# Mutating a minibinder against a Flavobacteriales phosphohydrolase

The target is a phosphohydrolase from a Flavobacteriales bacterium.

Target sequence: MKENKLADHLMNHFKLGKESLHGPGHWEKVLQNGIEISEMNPNIDADVVRLFSIIHDSKRENESIDVEHGLRAAESISQLEKLGLLTITSEQKGKLYYACQHHTNGKTSSNLTIGACWDADRLELYRVGIIPNALFFSTEEGKKILANRYN

Starting binder: MKKDRDELKKEALEAVDKILEKNIKKIKKYKRENGPKNEEEIAAELNKELLKKVKKLFKDDEEADEEAEQALYSL

Here is the predicted structure of the unmutated complex.
Amino acid sequence: MKENKLADHLMNHFKLGKESLHGPGHWEKVLQNGIEISEMNPNIDADVVRLFSIIHDSKRENESIDVEHGLRAAESISQLEKLGLLTITSEQKGKLYYACQHHTNGKTSSNLTIGACWDADRLELYRVGIIPNALFFSTEEGKKILANRYN
Amino acid sequence: MKKDRDELKKEALEAVDKILEKNIKKIKKYKRENGPKNEEEIAAELNKELLKKVKKLFKDDEEADEEAEQALYSL
Repeated sequence: MKENKLADHLMNHFKLGKESLHGPGHWEKVLQNGIEISEMNPNIDADVVRLFSIIHDSKRENESIDVEHGLRAAESISQLEKLGLLTITSEQKGKLYYACQHHTNGKTSSNLTIGACWDADRLELYRVGIIPNALFFSTEEGKKILANRYN
Repeated sequence: MKKDRDELKKEALEAVDKILEKNIKKIKKYKRENGPKNEEEIAAELNKELLKKVKKLFKDDEEADEEAEQALYSL
């Protein structure tokens, strides 16, 4: 319910359009990956992973590296809260912010929720012509999915 | 060479960015013309070409090579 309104808002403000390799289609695939990972480990906060999936690339300005898009996505979280589009605890907000900000420059995370966010995203690197690298995966669950899908 | 390390990393990322952008255009064209058929095979071929170009650009600068890999594998 709230996630539908959040997703609609983010799609309406997404600069690159629906045919982007980083747009809503990608967000949906990351969402499905995150569900699969979090179902394998209840210590992962599935709500944070789902929110990451639709927020993390929403502030992209181009299809390539776009060095600052993770920070822009992280900085948007407070405004999304003020608009009533998401409601999260302070602990969840800290994880979501860090996951979004550093998904572009973090190698791996020892935090299971943040790591699951990045694993869910990096499973989709094939869409941009990059073969995912297990060295950039944080969770055993994500690594297992990678091995089963792409070997 | 008088440039500091941060300027060199920025230039390295800009070079990788241009190569990646070109590959992305090829992928989008392929998807419009063919749909999903053979998409993984084309992505693997483009990945091989991408990594070859990146290695050549940074073979004498291990830190820049690591920065490029980080950007690519966390895209």

All structures and outcomes here are computed predictions, untested by experiment.

## 1. Binder positions 46 and 72

With leucine 46 to glutamine and leucine 72 to lysine, the predicted binding verdict is much worse. In the starting design, Leu46 on helix 2 grazes the target's Gly129, and Leu72 on helix 3 rests against its Ile130. The variant has no reliable pose, perhaps because polar side chains suit this greasy patch poorly. The starting design remains the baseline.

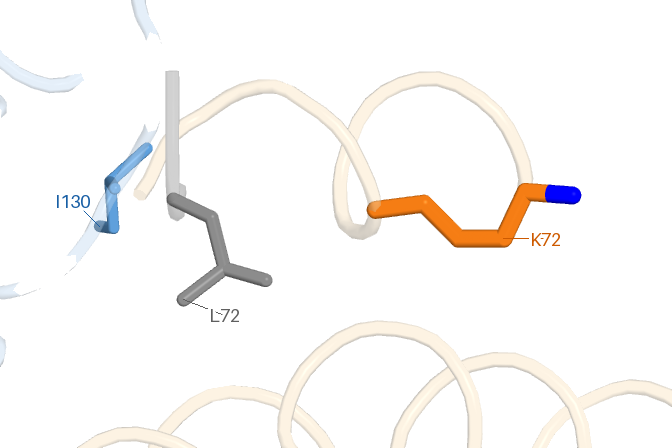
Leucine 72 to lysine, overlaid on the earlier pose near target Ile130, with the old side chain gray, the new one orange and target residues blue. Throughout, dashed lines are the polar contacts of just the one model drawn; only those that persist from model to model count as bonds in the text.

## 2. Binder positions 70 and 72

Glutamine 70 to asparagine with leucine 72 to tyrosine likely gives a far poorer binder than the baseline. Gln70, on helix 3, lies against the target's Asn105 and Lys107 and hydrogen-bonds to its Gly106 backbone. Asparagine may be too short for that, or tyrosine too bulky beside Ile130, but without a dependable pose we cannot tell.

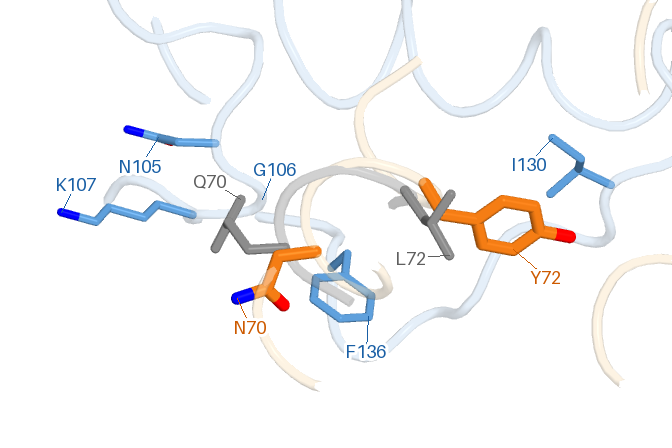
Glutamine 70 to asparagine and leucine 72 to tyrosine, with target Asn105, Gly106, Lys107 and Ile130.

## 3. Binder positions 16 and 74

In predicted binding, valine 16 to isoleucine with serine 74 to threonine is neither a gain nor a loss. On helix 1, isoleucine meets the target's Ile65 as valine does. Thr74, on helix 3, retains a hydroxyl and the hydrogen bond to the target's Thr104 backbone. Its added contacts with Asn105, Arg122 and Phe136 bring no evident benefit, and the baseline stands.

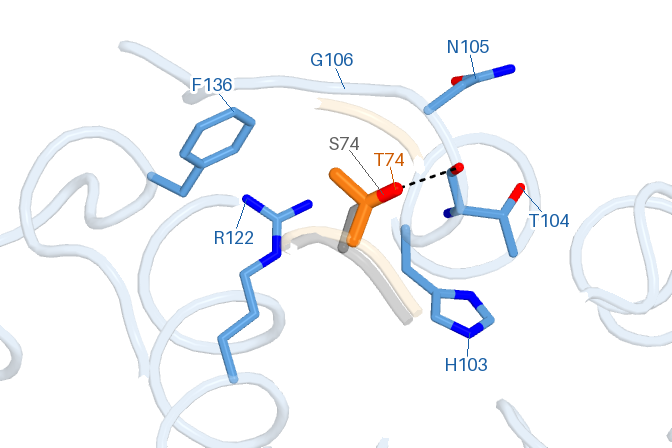
Serine 74 to threonine, with target Thr104, Asn105, Arg122 and Phe136.

## 4. Binder positions 21 and 70

For the binder carrying glutamate 21 to arginine and glutamine 70 to histidine, modelled association is on par with the baseline. Arg21, on helix 1, settles against the target's Ser64, which glutamate only brushes. His70 gives up the Gly106 hydrogen bond and lies against the target's Lys107 and Phe136. Gains and losses may cancel, and neither mutation is kept.

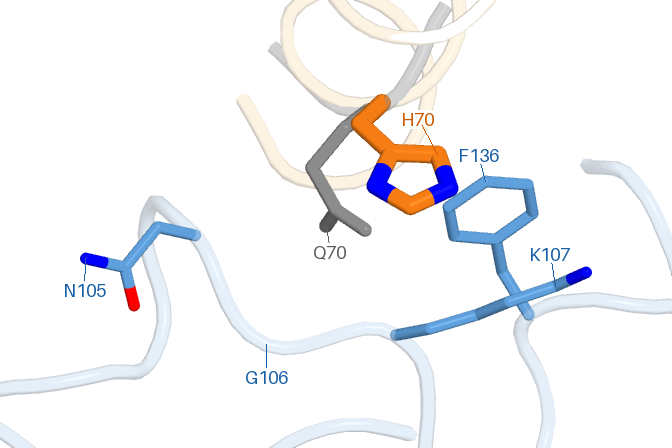
Glutamine 70 to histidine, with target Asn105, Gly106, Lys107 and Phe136.

## 5. Binder positions 21 and 46

Put simply, glutamate 21 to arginine with leucine 46 to phenylalanine is predicted to make the binder stick more tightly. Arg21 again reaches the target's Ser64, while Phe46, like leucine, hardly meets Gly129. Elsewhere, the binder's Asn23 gains a hydrogen bond to the target's Val128 backbone and its Glu39 pairs with the target's Lys29, though Asn47 loses its Gly129 backbone bond. The benefit may come from this resettling, and neither mutation can be credited alone. Both enter the baseline.

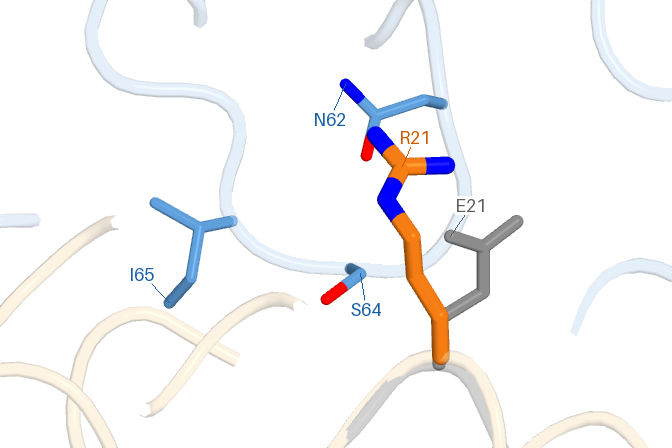
Glutamate 21 to arginine, with target Asn62, Ser64 and Ile65.

## 6. Binder positions 24 and 74

If the binder takes on isoleucine 24 to methionine and serine 74 to glycine, engagement is expected to be impaired. Met24, on helix 1, keeps the target's Leu21 and Glu63 but trades Ser64 for Val128. Gly74 loses serine's packing on the target's Thr104 and the backbone hydrogen bond to Arg60. Glycine's flexibility may also fray the helix end.

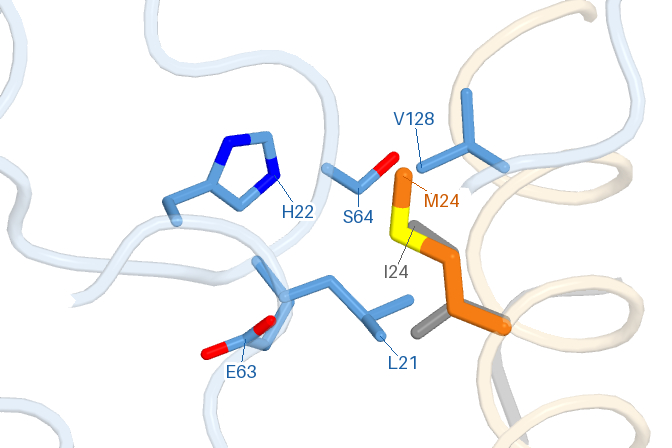
Isoleucine 24 to methionine, with target Leu21, Glu63, Ser64 and Val128.

## 7. Binder positions 46 and 69

For phenylalanine 46 to tryptophan with glutamate 69 to aspartate, the computed verdict on binding is far worse. Glu69, on helix 3, leans on the target's Phe136, whereas neither new residue holds a lasting target contact. The binder's Asn23 also loses its Val128 bond. Aspartate is shorter and a poorer helix former, and tryptophan may crowd the binder's own helices.

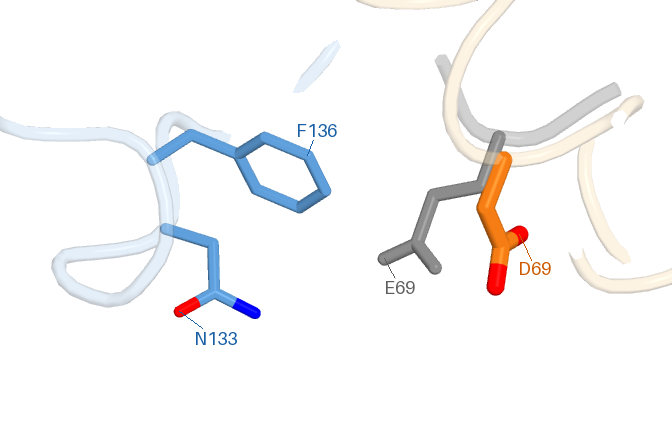
Glutamate 69 to aspartate, with target Asn133 and Phe136.

## 8. Binder positions 69 and 73

Glutamate 69 to alanine with tyrosine 73 to alanine likely makes a much poorer binder. Tyr73, on helix 3, spreads across the target's Arg122, Leu125, Pro132 and Phe136 and hydrogen-bonds to its Asn133 backbone. Ala73 retains only Phe136, which Ala69 also still touches. The vacated tyrosine site is a plausible cause, though it is not tested alone.

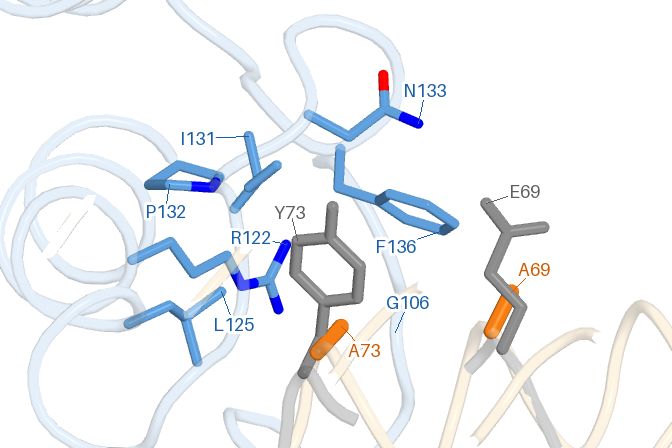
Tyrosine 73 and glutamate 69 to alanine, with target Arg122, Leu125, Pro132, Asn133 and Phe136.

## 9. Binder positions 73 and 75

In terms of predicted binding, tyrosine 73 to glutamine with leucine 75 to isoleucine is level with the baseline. Gln73 keeps the target's Pro132 and Phe136 and hydrogen-bonds to the Ile131 and Asn133 backbones, so an amide can apparently stand in for the ring. At the binder's C terminus, Ile75 keeps the target's Ser64 but loses Val128 and leucine's backbone bonds to His22 and Arg127. The baseline is unchanged.

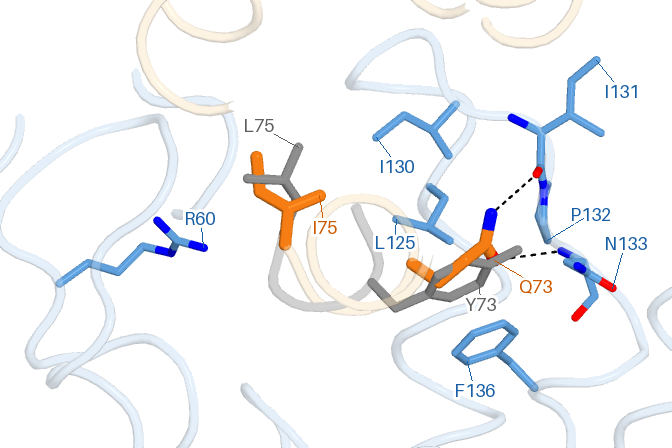
Tyrosine 73 to glutamine and leucine 75 to isoleucine, with target Ile131, Pro132, Asn133 and Phe136.

## 10. Binder positions 40 and 43

With glutamate 40 to asparagine and alanine 43 to asparagine, association is strongly disfavored in the prediction. On helix 2, Glu40 lies against the target's Tyr150 and Ala43 against its Tyr126. Asn40 loses Tyr150, while Asn43 adds a hydrogen bond to the Tyr126 backbone. That bond may not repay the cost of burying an amide, and asparagine is also a weak helix former.

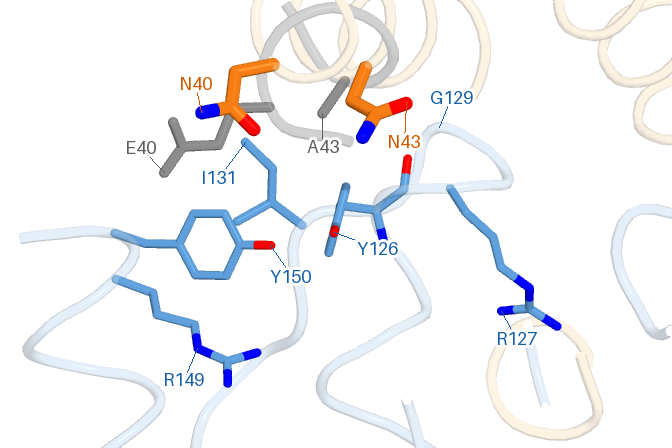
Glutamate 40 and alanine 43 to asparagine, with target Tyr126 and Tyr150.

## 11. Binder positions 39 and 75

Glutamate 39 to proline with leucine 75 to isoleucine should, by the prediction, make the binder stick more tightly. Glu39 pairs with the target's Lys29 but also sits near its like-charged Glu124. Pro39 sheds both interactions and stays against Tyr126, and its rigid ring may steady the start of helix 2. Ile75 again keeps only the target's Ser64, while the binder's Ser74 regains its Thr104 hydrogen bond. Neither mutation is isolated, and both join the baseline.

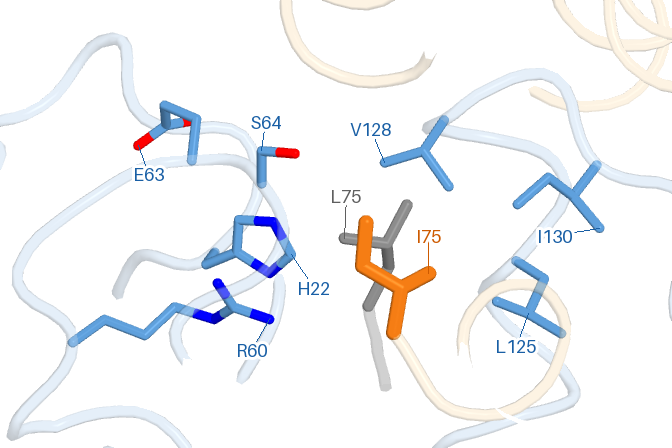
Leucine 75 to isoleucine, with target His22, Ser64 and Val128.

## 12. Binder positions 21 and 43

If the binder takes on arginine 21 to histidine and alanine 43 to phenylalanine, predicted engagement is severely impaired. Arg21 now only skims the target's Asn62 and Ser64, whereas Ala43 fits against its Tyr126 and Gly129. The variant cannot be placed with confidence. I suspect there is no room for a ring at 43, though histidine may contribute.

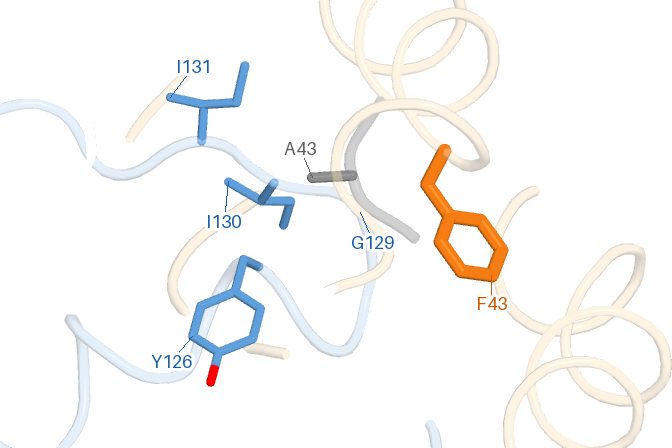
Alanine 43 to phenylalanine, with target Tyr126, Gly129, Ile130 and Ile131.

## 13. Binder positions 72 and 73

For leucine 72 to tyrosine with tyrosine 73 to arginine, the predicted verdict is weaker binding. Tyr72 preserves leucine's contact with the target's Ile130. Arg73 leaves Ile130 and Asn133, keeps Phe136, and hydrogen-bonds to the Gly106 backbone. This puts its positive charge beside the target's Arg122, and repulsion may outweigh the new bond.

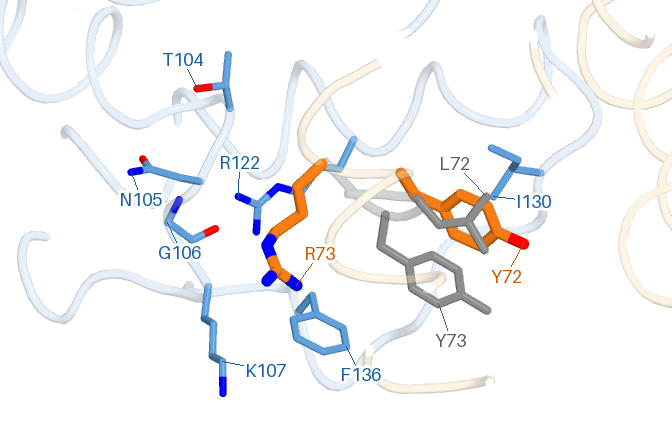
Leucine 72 to tyrosine and tyrosine 73 to arginine, with target Gly106, Arg122, Ile130 and Phe136.

## 14. Binder positions 39 and 69

Proline 39 to tyrosine with glutamate 69 to aspartate likely yields a far poorer binder. Tyr39 keeps the target's Tyr126 and adds Arg127, and Asp69 still touches its Phe136, so these contacts do not explain the drop. Elsewhere, the binder's Glu40 loses Tyr150, and its Leu50 and Tyr73 leave Ile130, suggesting a shifted fit.

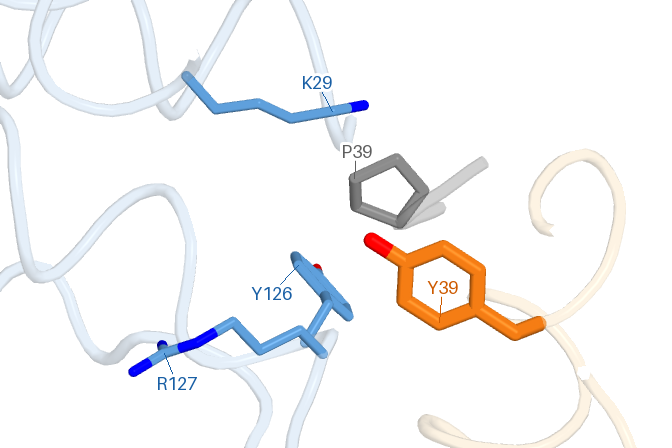
Proline 39 to tyrosine, with the old binder overlaid on the new pose near target Lys29, Tyr126 and Arg127.

## 15. Binder positions 40 and 74

Glutamate 40 to alanine with serine 74 to threonine is neither a step forward nor back in computed binding. Ala40 loses the target's Tyr126 but stays against Tyr150 and gains a backbone hydrogen bond to it, so the acid seems dispensable. Thr74 still rests on the target's Thr104, without serine's hydrogen bond. The baseline stays.

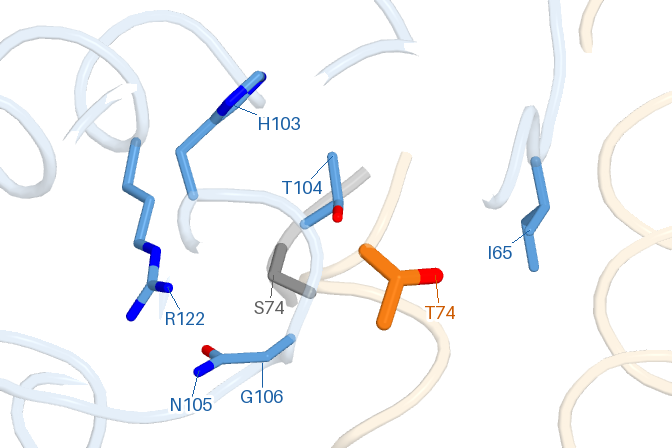
Serine 74 to threonine, with target His103, Thr104 and Asn105.

## 16. Binder positions 21 and 74

For the binder carrying arginine 21 to lysine and serine 74 to threonine, predicted association matches the baseline. Lys21 preserves the positive charge and lies against the target's Ser64, which arginine only grazes. Thr74 again keeps the packing on the target's Thr104 but drops the hydrogen bond. Neither conservative mutation is adopted.

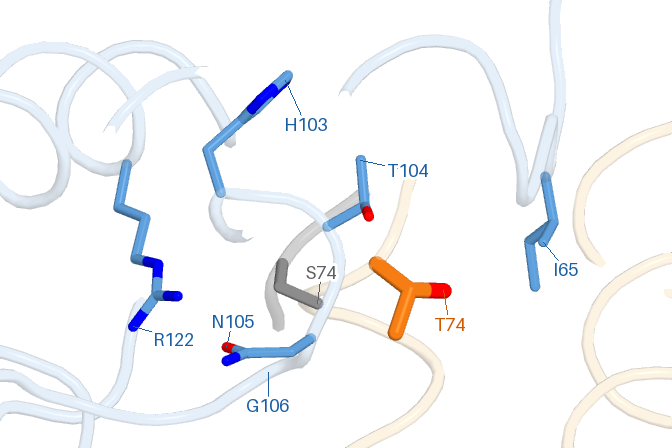
Serine 74 to threonine, with target Thr104, Asn105 and Gly106.

## The final design

The best design is variant 11, carrying glutamate 21 to arginine, glutamate 39 to proline, leucine 46 to phenylalanine and leucine 75 to isoleucine. It is predicted to bind far better than the start, with a confidently modelled interface.

Final binder: MKKDRDELKKEALEAVDKILRKNIKKIKKYKRENGPKNPEEIAAEFNKELLKKVKKLFKDDEEADEEAEQALYSI

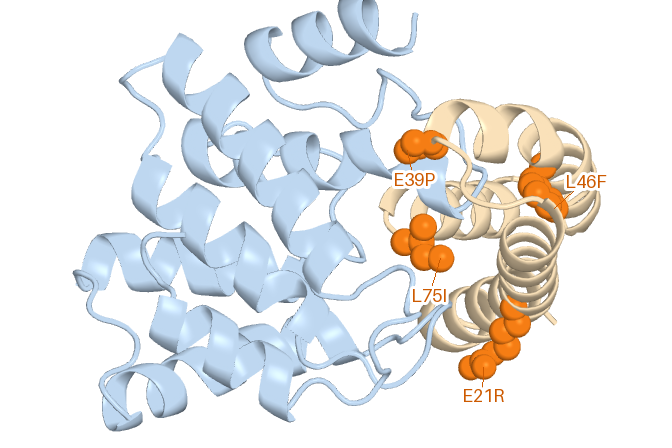
The final complex, with the target pale blue, the binder pale orange and the side chains that differ from the start as orange spheres.

## What this target wants

The predictions favor nonpolar contacts framed by hydrogen bonds to the target's backbone. On binder helix 1, Val16 and Leu20 cover the target's Ile65, Asp17 bonds to Ser64 and Ile65, and Lys28 pairs with Glu63. The binder's Ile24 meets the target's Leu21, while Asn23 and Ile27 engage Val128. Arginine or lysine serves at binder position 21.

On helix 2, the favored combination is proline at 39 and a small alanine at 43 against the target's Tyr126, with glutamate or alanine at 40 against Tyr150. The binder's Phe46 hardly contacts the target, while its Asn47 bonds to the Ile131 backbone.

On helix 3, the binder's Leu72 joins Leu50 from helix 2 on the target's Ile130, and Gln70 bonds to Gly106. Position 73 favors tyrosine, or tolerates glutamine, beside the target's Phe136, and 74 takes serine or threonine against Thr104.

The predictions argue against larger residues at binder position 43, aspartate at 69, lysine or tyrosine at 72, alanine or arginine at 73, and glycine at 74. Every variant pairs two mutations, so each of these preferences remains an inference.